A nanobody against a Bacillales helix-turn-helix protein

A phenylalanine in a loop of the target, a helix-turn-helix family protein from Bacillales, sat at the heart of this binding site, surrounded by side chains of the starting nanobody. All the structures and binding changes described here came from a computer model judging predicted interfaces, and none was measured.

Target sequence: MSNKRENLIILRGEKSRREIAAILEITPQMLGAIERGSRTPSLNLAKKIADLYNKPIDDIFFNLKGNEMCLL

Starting nanobody: QVQLVETGGGLVQTGGSLRLSCKASGRDIEILAWGWFRQAPGKERDFVAKINAASGATTYADSVKGRFTISRDNASNMVYLLMNNLKPEDTAVYYCAALVAVSDDYGDDGVHFYWGQGTQVTVSS

Folding the sequences together gives this model.
């Protein structure tokens, strides 16, 4: 099942992963993994992402659909 | 491990009220936000309400605005859902959820989303 963080992809919009990752001081591969949900950001990185997009952290990382959790 | 435990569910008449509670426990945790979700039989789990733990800012699903109130108590690691003017369509299992920063001894913390076990709310006509 997908843990895709679509809010992040929408917020990045037409900017490349390379551009956003450079601002966040991470690799484009790390940003991609976070966007796909395969990696969980540290608190410090989550705060940097929230500040970059000028959104509260829960508007980005709180899953409003409730159906994206896939366990065993 | 982070555990969320809901209480306060039950059977209530149409037009009645209930107050749900949820307590978070775990070592070295920081609650960033709380939420309530609900799932009726055969339906997907739907968003009900969320609250930012630091600011207290709230968001509600349209179906519950004006009837439900989410609040939190940071000192006790608790979140609440006050449900007024209940309707039969509010019948569901209600789940507490939390966005939590968890620290470990190996240098990385993580921001994770946790679910409670759920509590049944049944609204009779």

Residues are numbered sequentially along each chain, not by an antibody scheme. That phenylalanine, target F62, lay against the nanobody's A33, K50 and F113, from the binding loops CDR1, CDR2 and CDR3 respectively, and against framework F37. The target's acidic D58 and D59 faced CDR2, while its L43 met CDR1 and CDR3. Each mutant was built on the baseline, the best design so far, and its mutations were kept only if the prediction improved.

L32→V + V111→R, in CDR1 and CDR3, was computed to be strongly unfavorable. Both original side chains had rested on target L43, and the model found no reliable placement for the mutant. A charged arginine probably suited this hydrophobic patch poorly, though the shorter valine may have shared the blame.

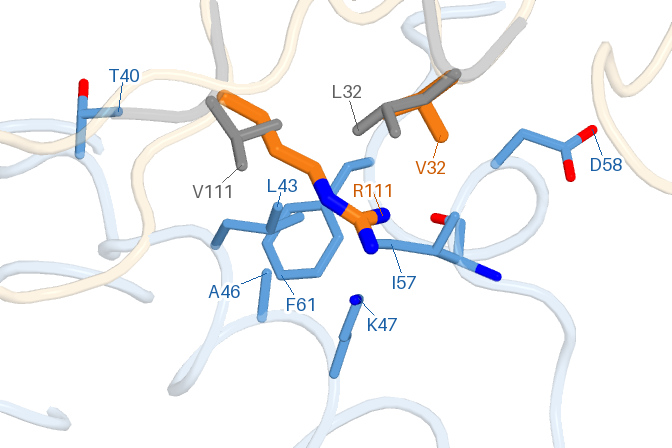
V111→R and L32→V laid onto the baseline pose near target L43, A46 and F61, with old side chains gray, new ones orange and target residues blue. Throughout, dashed lines are the polar contacts of just the one model drawn; some don't hold up in repeat predictions, and the text doesn't count them.

D109→L, in CDR3, left computed binding about the same. The aspartate had made no consistent contact, whereas leucine touched target L43 and formed a backbone-to-backbone hydrogen bond with it. The contacts do not explain why this brought no gain.

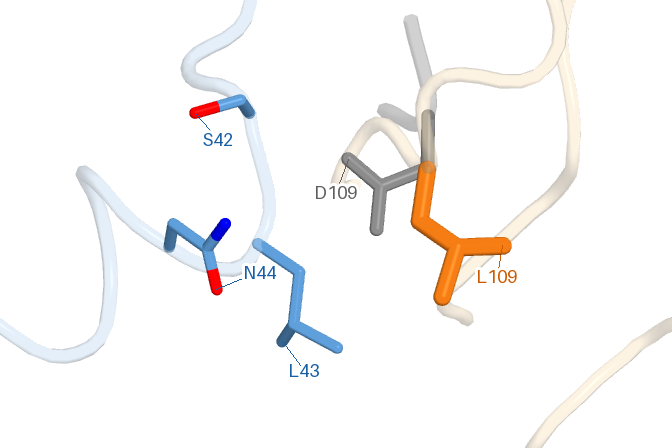
D109→L beside target S42, L43 and N44.

G35→S + V111→I, in CDR1 and CDR3, came out behind in the prediction. Serine pressed on target F62, which glycine had only grazed. Isoleucine kept valine's backbone hydrogen bond to target P41 and added packing against P41, A46 and F61. However, nanobody F37, L99 and H112 lost touch with target F62, D58 and T40 respectively, suggesting that the added bulk displaced its neighbors.

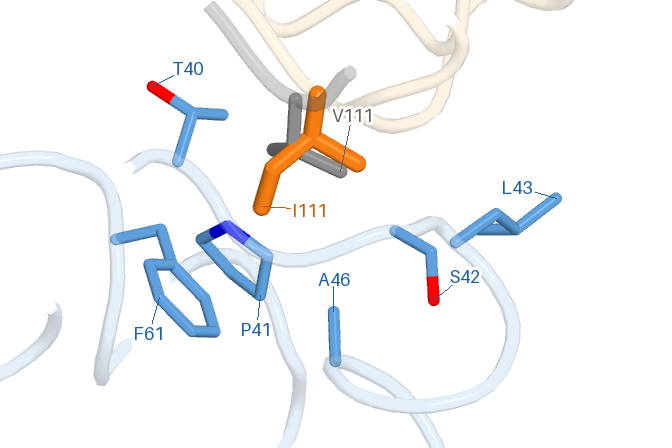
V111→I among target P41, L43, A46 and F61.

With L32→P + L99→Q, computed binding fell sharply. L32 had touched target L43, and L99 in CDR3 had lain against target D58 and F61, but the mutant could not be positioned with confidence. Proline restricts the backbone and glutamine is polar, so either could have disrupted this largely hydrophobic packing.

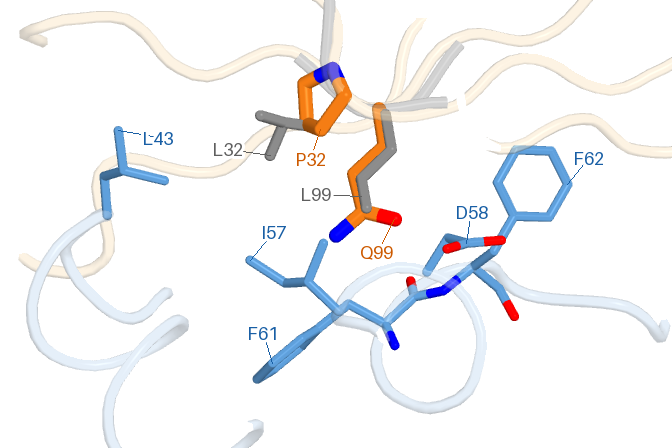
L99→Q and L32→P laid onto the baseline pose near target L43, D58 and F61.

V111→F was computed to be unfavorable. The ring reached target T40, P41, A46 and F61, but gave up the contact with L43 and the backbone hydrogen bond to P41. Nanobody L99, A101 and H112 lost contacts too. Phenylalanine seemed too large to let this stretch of CDR3 lie close to the target.

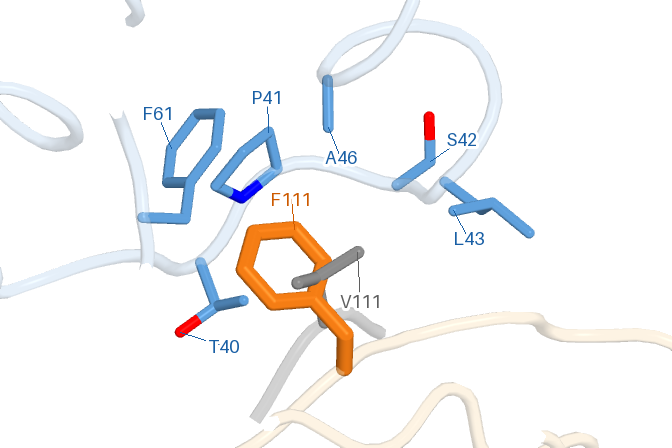
V111→F among target T40, P41, A46 and F61.

L99→F + D109→F, both in CDR3, came out far behind in the prediction. Only L99 had made steady contact before, with target D58 and F61, and no dependable pose emerged afterward. Crowding at position 99 was a plausible cause, although the two mutations were not separated.

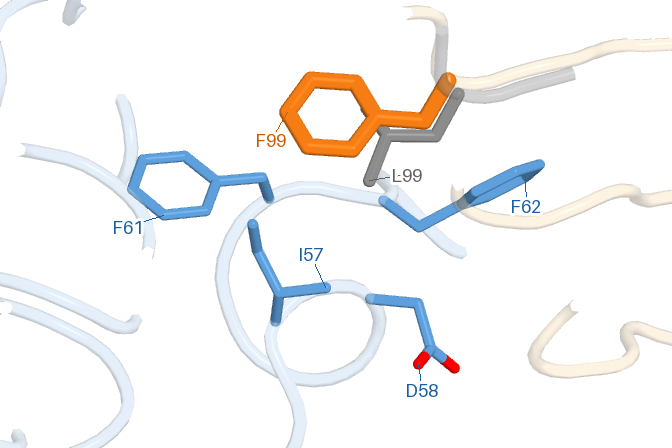
L99→F near target I57, D58, F61 and F62.

A101→V + F113→I, also in CDR3, was computed to be roughly neutral. The positions kept their respective target partners, L43 and F62. Nanobody L99 gained contact with F62 while F47 and K50 parted from target L64, so gains and losses may have canceled.

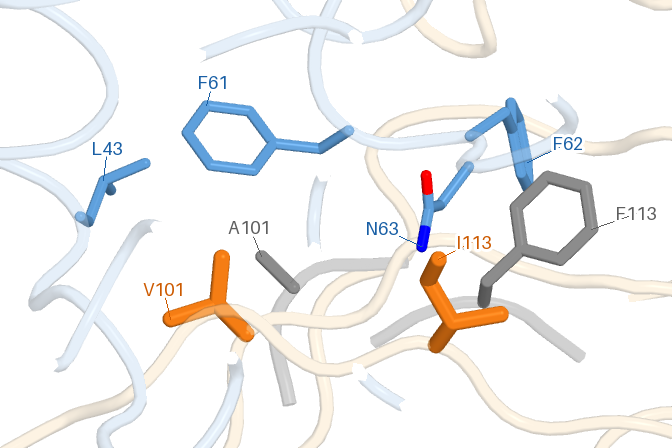
F113→I and A101→V with target L43, F61 and F62.

D109→L + V111→I made no real difference to computed binding. Leucine again packed against target L43 and bonded to its backbone. Isoleucine spread over target P41, L43, A46 and F61 but lost the hydrogen bond to P41, so CDR3 appeared to trade one backbone anchor for another.

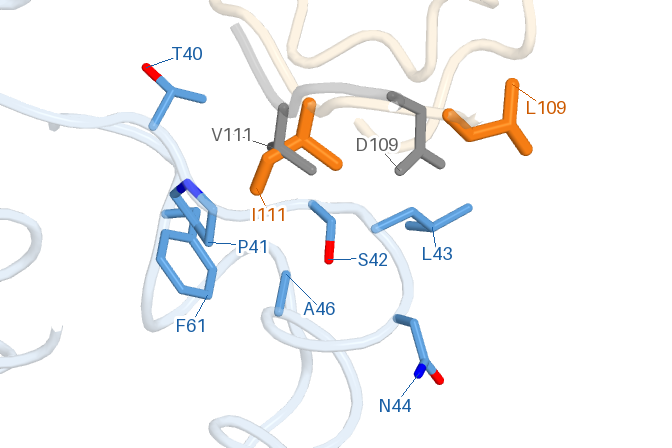
V111→I and D109→L with target P41, L43, A46 and F61.

F113→M came out ahead in the prediction and replaced the starting design as the baseline. Both side chains lay against target F62, so the contacts alone do not explain the gain. Flexible, unbranched methionine may have fitted the target's ring more comfortably than another rigid ring did.

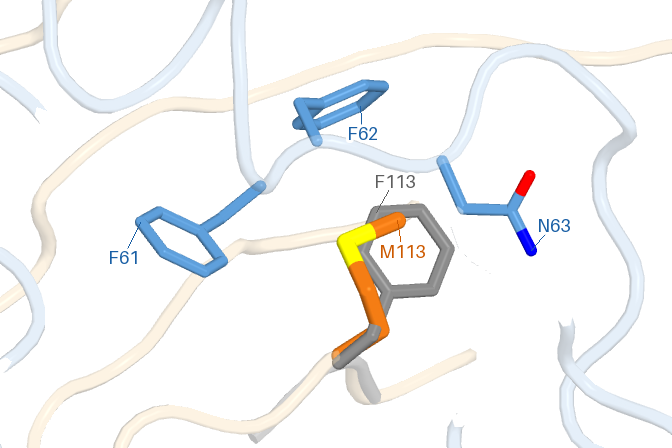
F113→M beside target F61, F62 and N63.

K50→E, in CDR2, sent computed binding steeply down. Lysine had formed salt bridges with target D58 and D59 while leaning on F62 and L64, and the mutant had no trustworthy pose. Glutamate reversed the charge facing those aspartates, most likely turning attraction into repulsion.

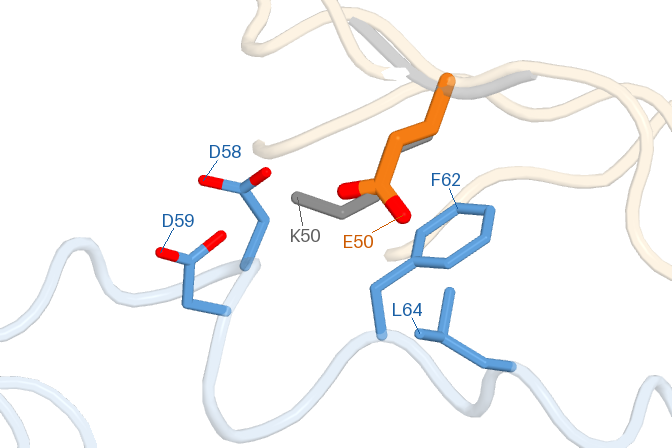
K50→E laid onto the baseline pose near target D58, D59, F62 and L64.

N52→S, in CDR2, finished about level with the baseline in the prediction. Asparagine had hydrogen-bonded to target D58, which the shorter serine only brushed. That bond may have been worth little, as often happens when water can take a partner's place.

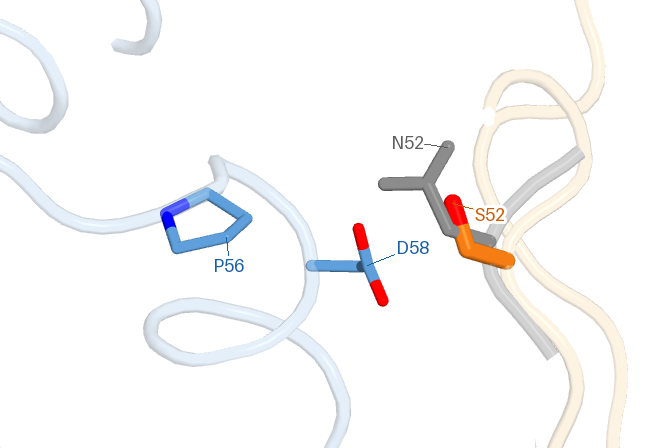
N52→S near target P56 and D58.

N52→S + H112→N was computed to be favorable, and both mutations joined the baseline. Serine again only brushed target D58. In CDR3, histidine had simply rested on target T40, whereas asparagine also hydrogen-bonded to T40 and R5. Nanobody D109 gained a bond to the backbone of target L43, although L32 slipped off target L43 and I57. Since N52→S alone had been neutral, the gain pointed to H112→N, at least alongside serine, perhaps because its compact amide suited this polar spot.

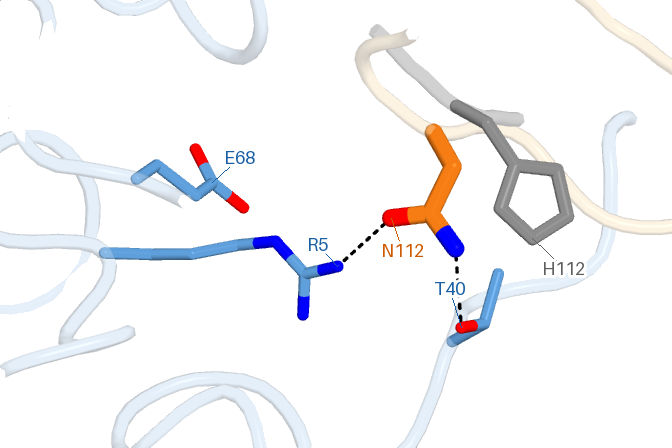
H112→N with target R5, T40 and E68.

For L99→F + G110→P, in CDR3, the prediction was strongly unfavorable. Leucine had sat against target D58 and F61, glycine had skimmed T40, P41 and S42, and the model could not settle on a complex for the mutant. A ring at 99 was again a suspect, but proline could also have distorted the loop.

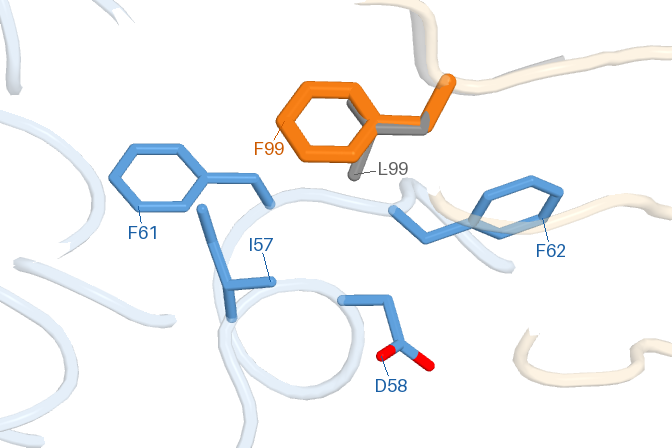
L99→F beside target I57, D58, F61 and F62.

With W34→M + V100→I, in CDR1 and CDR3, computed binding went up, and both mutations were carried forward. Position 34 scarcely reached target F62 before or after, and position 100 had no consistent contact in either form. Elsewhere, nanobody L32 returned to target L43 and S52 formed a hydrogen bond to target D58. The benefit was probably indirect, through the way the loops were supported, and could not be assigned to either mutation.

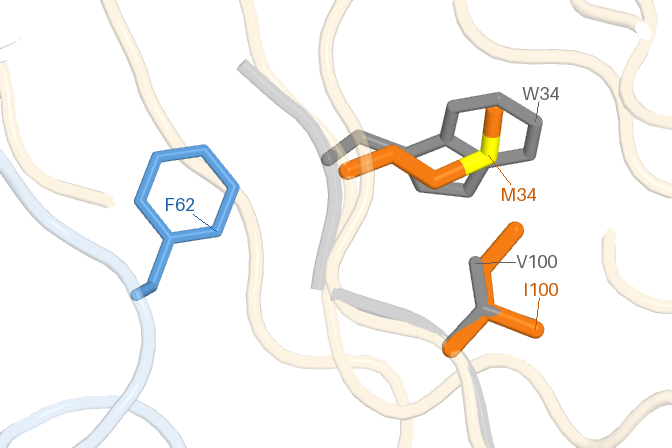
W34→M and V100→I with target F62.

D109→L + G110→L left computed binding essentially unchanged. By now D109 touched target S42 and L43 and bonded to the L43 backbone. L109 offered its own packing and backbone bond to L43, while L110 rested on S42, which glycine had only skimmed. The leucines seemed mostly to replace what was already there.

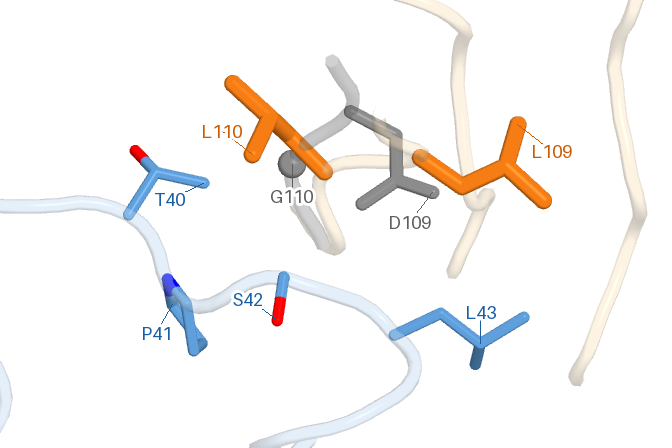
D109→L and G110→L along target T40, P41, S42 and L43.

S52→N + M113→F, restoring two starting residues, came out behind in the prediction. Position 52 still hydrogen-bonded to target D58, now with added packing, and position 113 still met F62, so the contacts offer no clear cause. The earlier single mutants suggested that losing methionine mattered more.

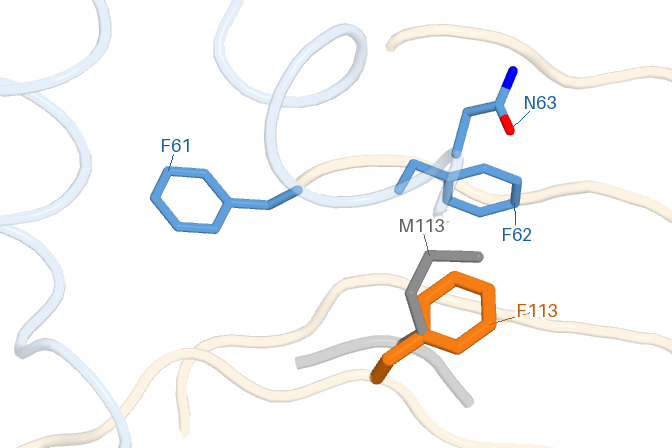
M113→F beside target F61, F62 and N63.

L32→F lowered computed binding. The ring kept leucine's contact with target L43 and reached I57, but nanobody K50 drew away from target L64 and D109 from target S42. Extra bulk in CDR1 may have cost more across the interface than it gained locally.

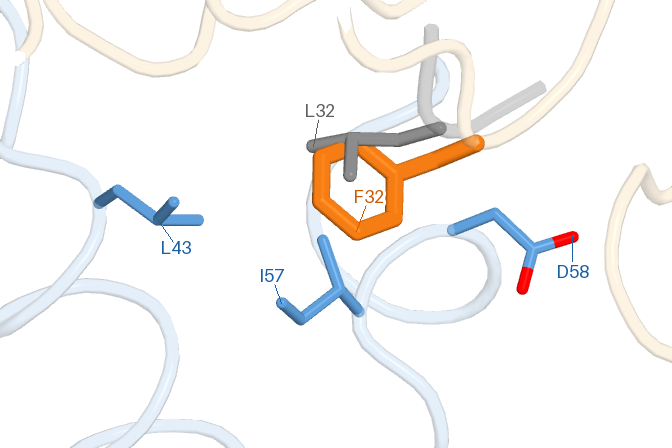
L32→F near target L43, I57 and D58.

S52→M + M113→I was computed to be highly unfavorable. Methionine touched target D58 without serine's hydrogen bond, and isoleucine met F61 as well as F62. Nanobody A33, F37 and F47 lost contact with target D58, G66 and L64 respectively. Isoleucine at 113 had been tolerated in an earlier pair, so a long nonpolar side chain beside the charged D58 was the likelier problem.

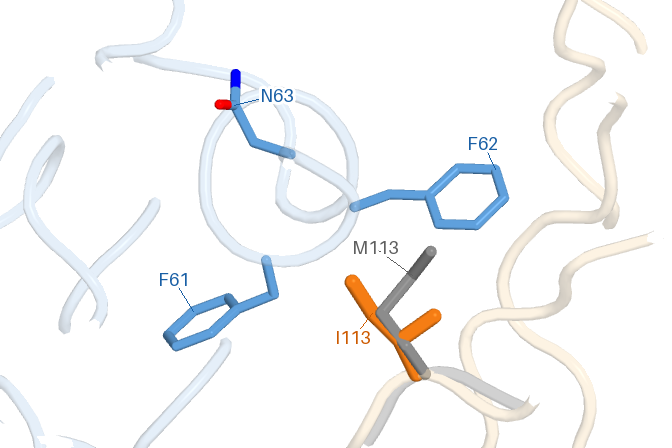
M113→I beside target F61, F62 and N63.

L32→F + D109→L fell far behind in the prediction, and the nanobody shifted on the target. Both positions lost target L43, leaving F32 without a stable partner and L109 only grazing T40, P41 and S42. The bond from nanobody S52 to target D58 also disappeared. D109→L had been harmless before, so the ring, or the combination, probably drove the shift.

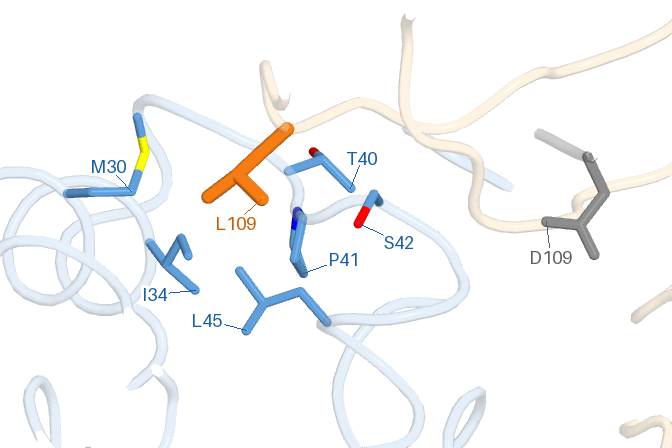
D109→L near target T40, P41 and S42, with the baseline nanobody laid onto the mutant's pose.

The best design overall carried W34→M + N52→S + V100→I + H112→N + F113→M. It came out far ahead of the start in the prediction, with a confidently modelled interface.

Final nanobody: QVQLVETGGGLVQTGGSLRLSCKASGRDIEILAMGWFRQAPGKERDFVAKISAASGATTYADSVKGRFTISRDNASNMVYLLMNNLKPEDTAVYYCAALIAVSDDYGDDGVNMYWGQGTQVTVSS

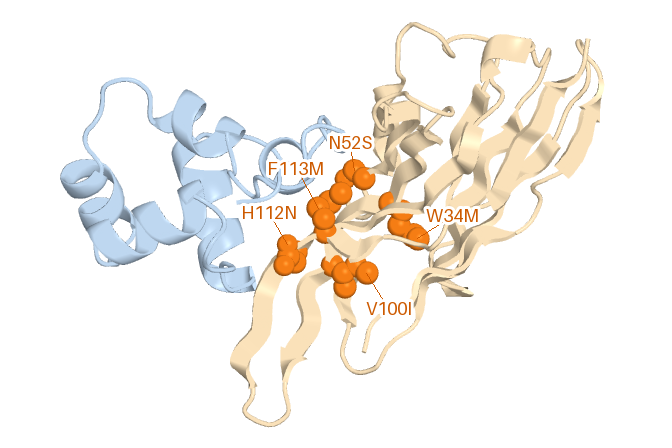
The whole final complex, with the target pale blue, the nanobody pale orange and side chains that differ from the start as orange spheres.

The predictions favored a binder that covered this target's hydrophobic patches with side chains of moderate size. Nanobody L32, A101 and V111 gathered around target L43, L99 met F61, and A33 and a flexible M113 lay against F62. Framework aromatics F37, F47 and W115 covered the target loop from F62 to G66. Methionine at 34 and isoleucine at 100 helped as a pair despite little direct contact.

At the target's acidic D58 and D59, the predictions favored a positive K50 with a small polar residue at 52. CDR3 was anchored by hydrogen bonds from V111 and D109 to the backbone of target P41 and L43, though leucine could also serve at 109. Asparagine was preferred at 112 beside target T40, even though its hydrogen bonds did not persist in the final model.

The changes to avoid, by the same predictions, were a negative charge at 50 and phenylalanine at 32 or 111. Paired mutations also cast doubt on an aromatic or polar residue at 99, a long nonpolar one at 52, arginine at 111 and proline at 32 or 110. A larger side chain often touched more of the target without improving computed binding.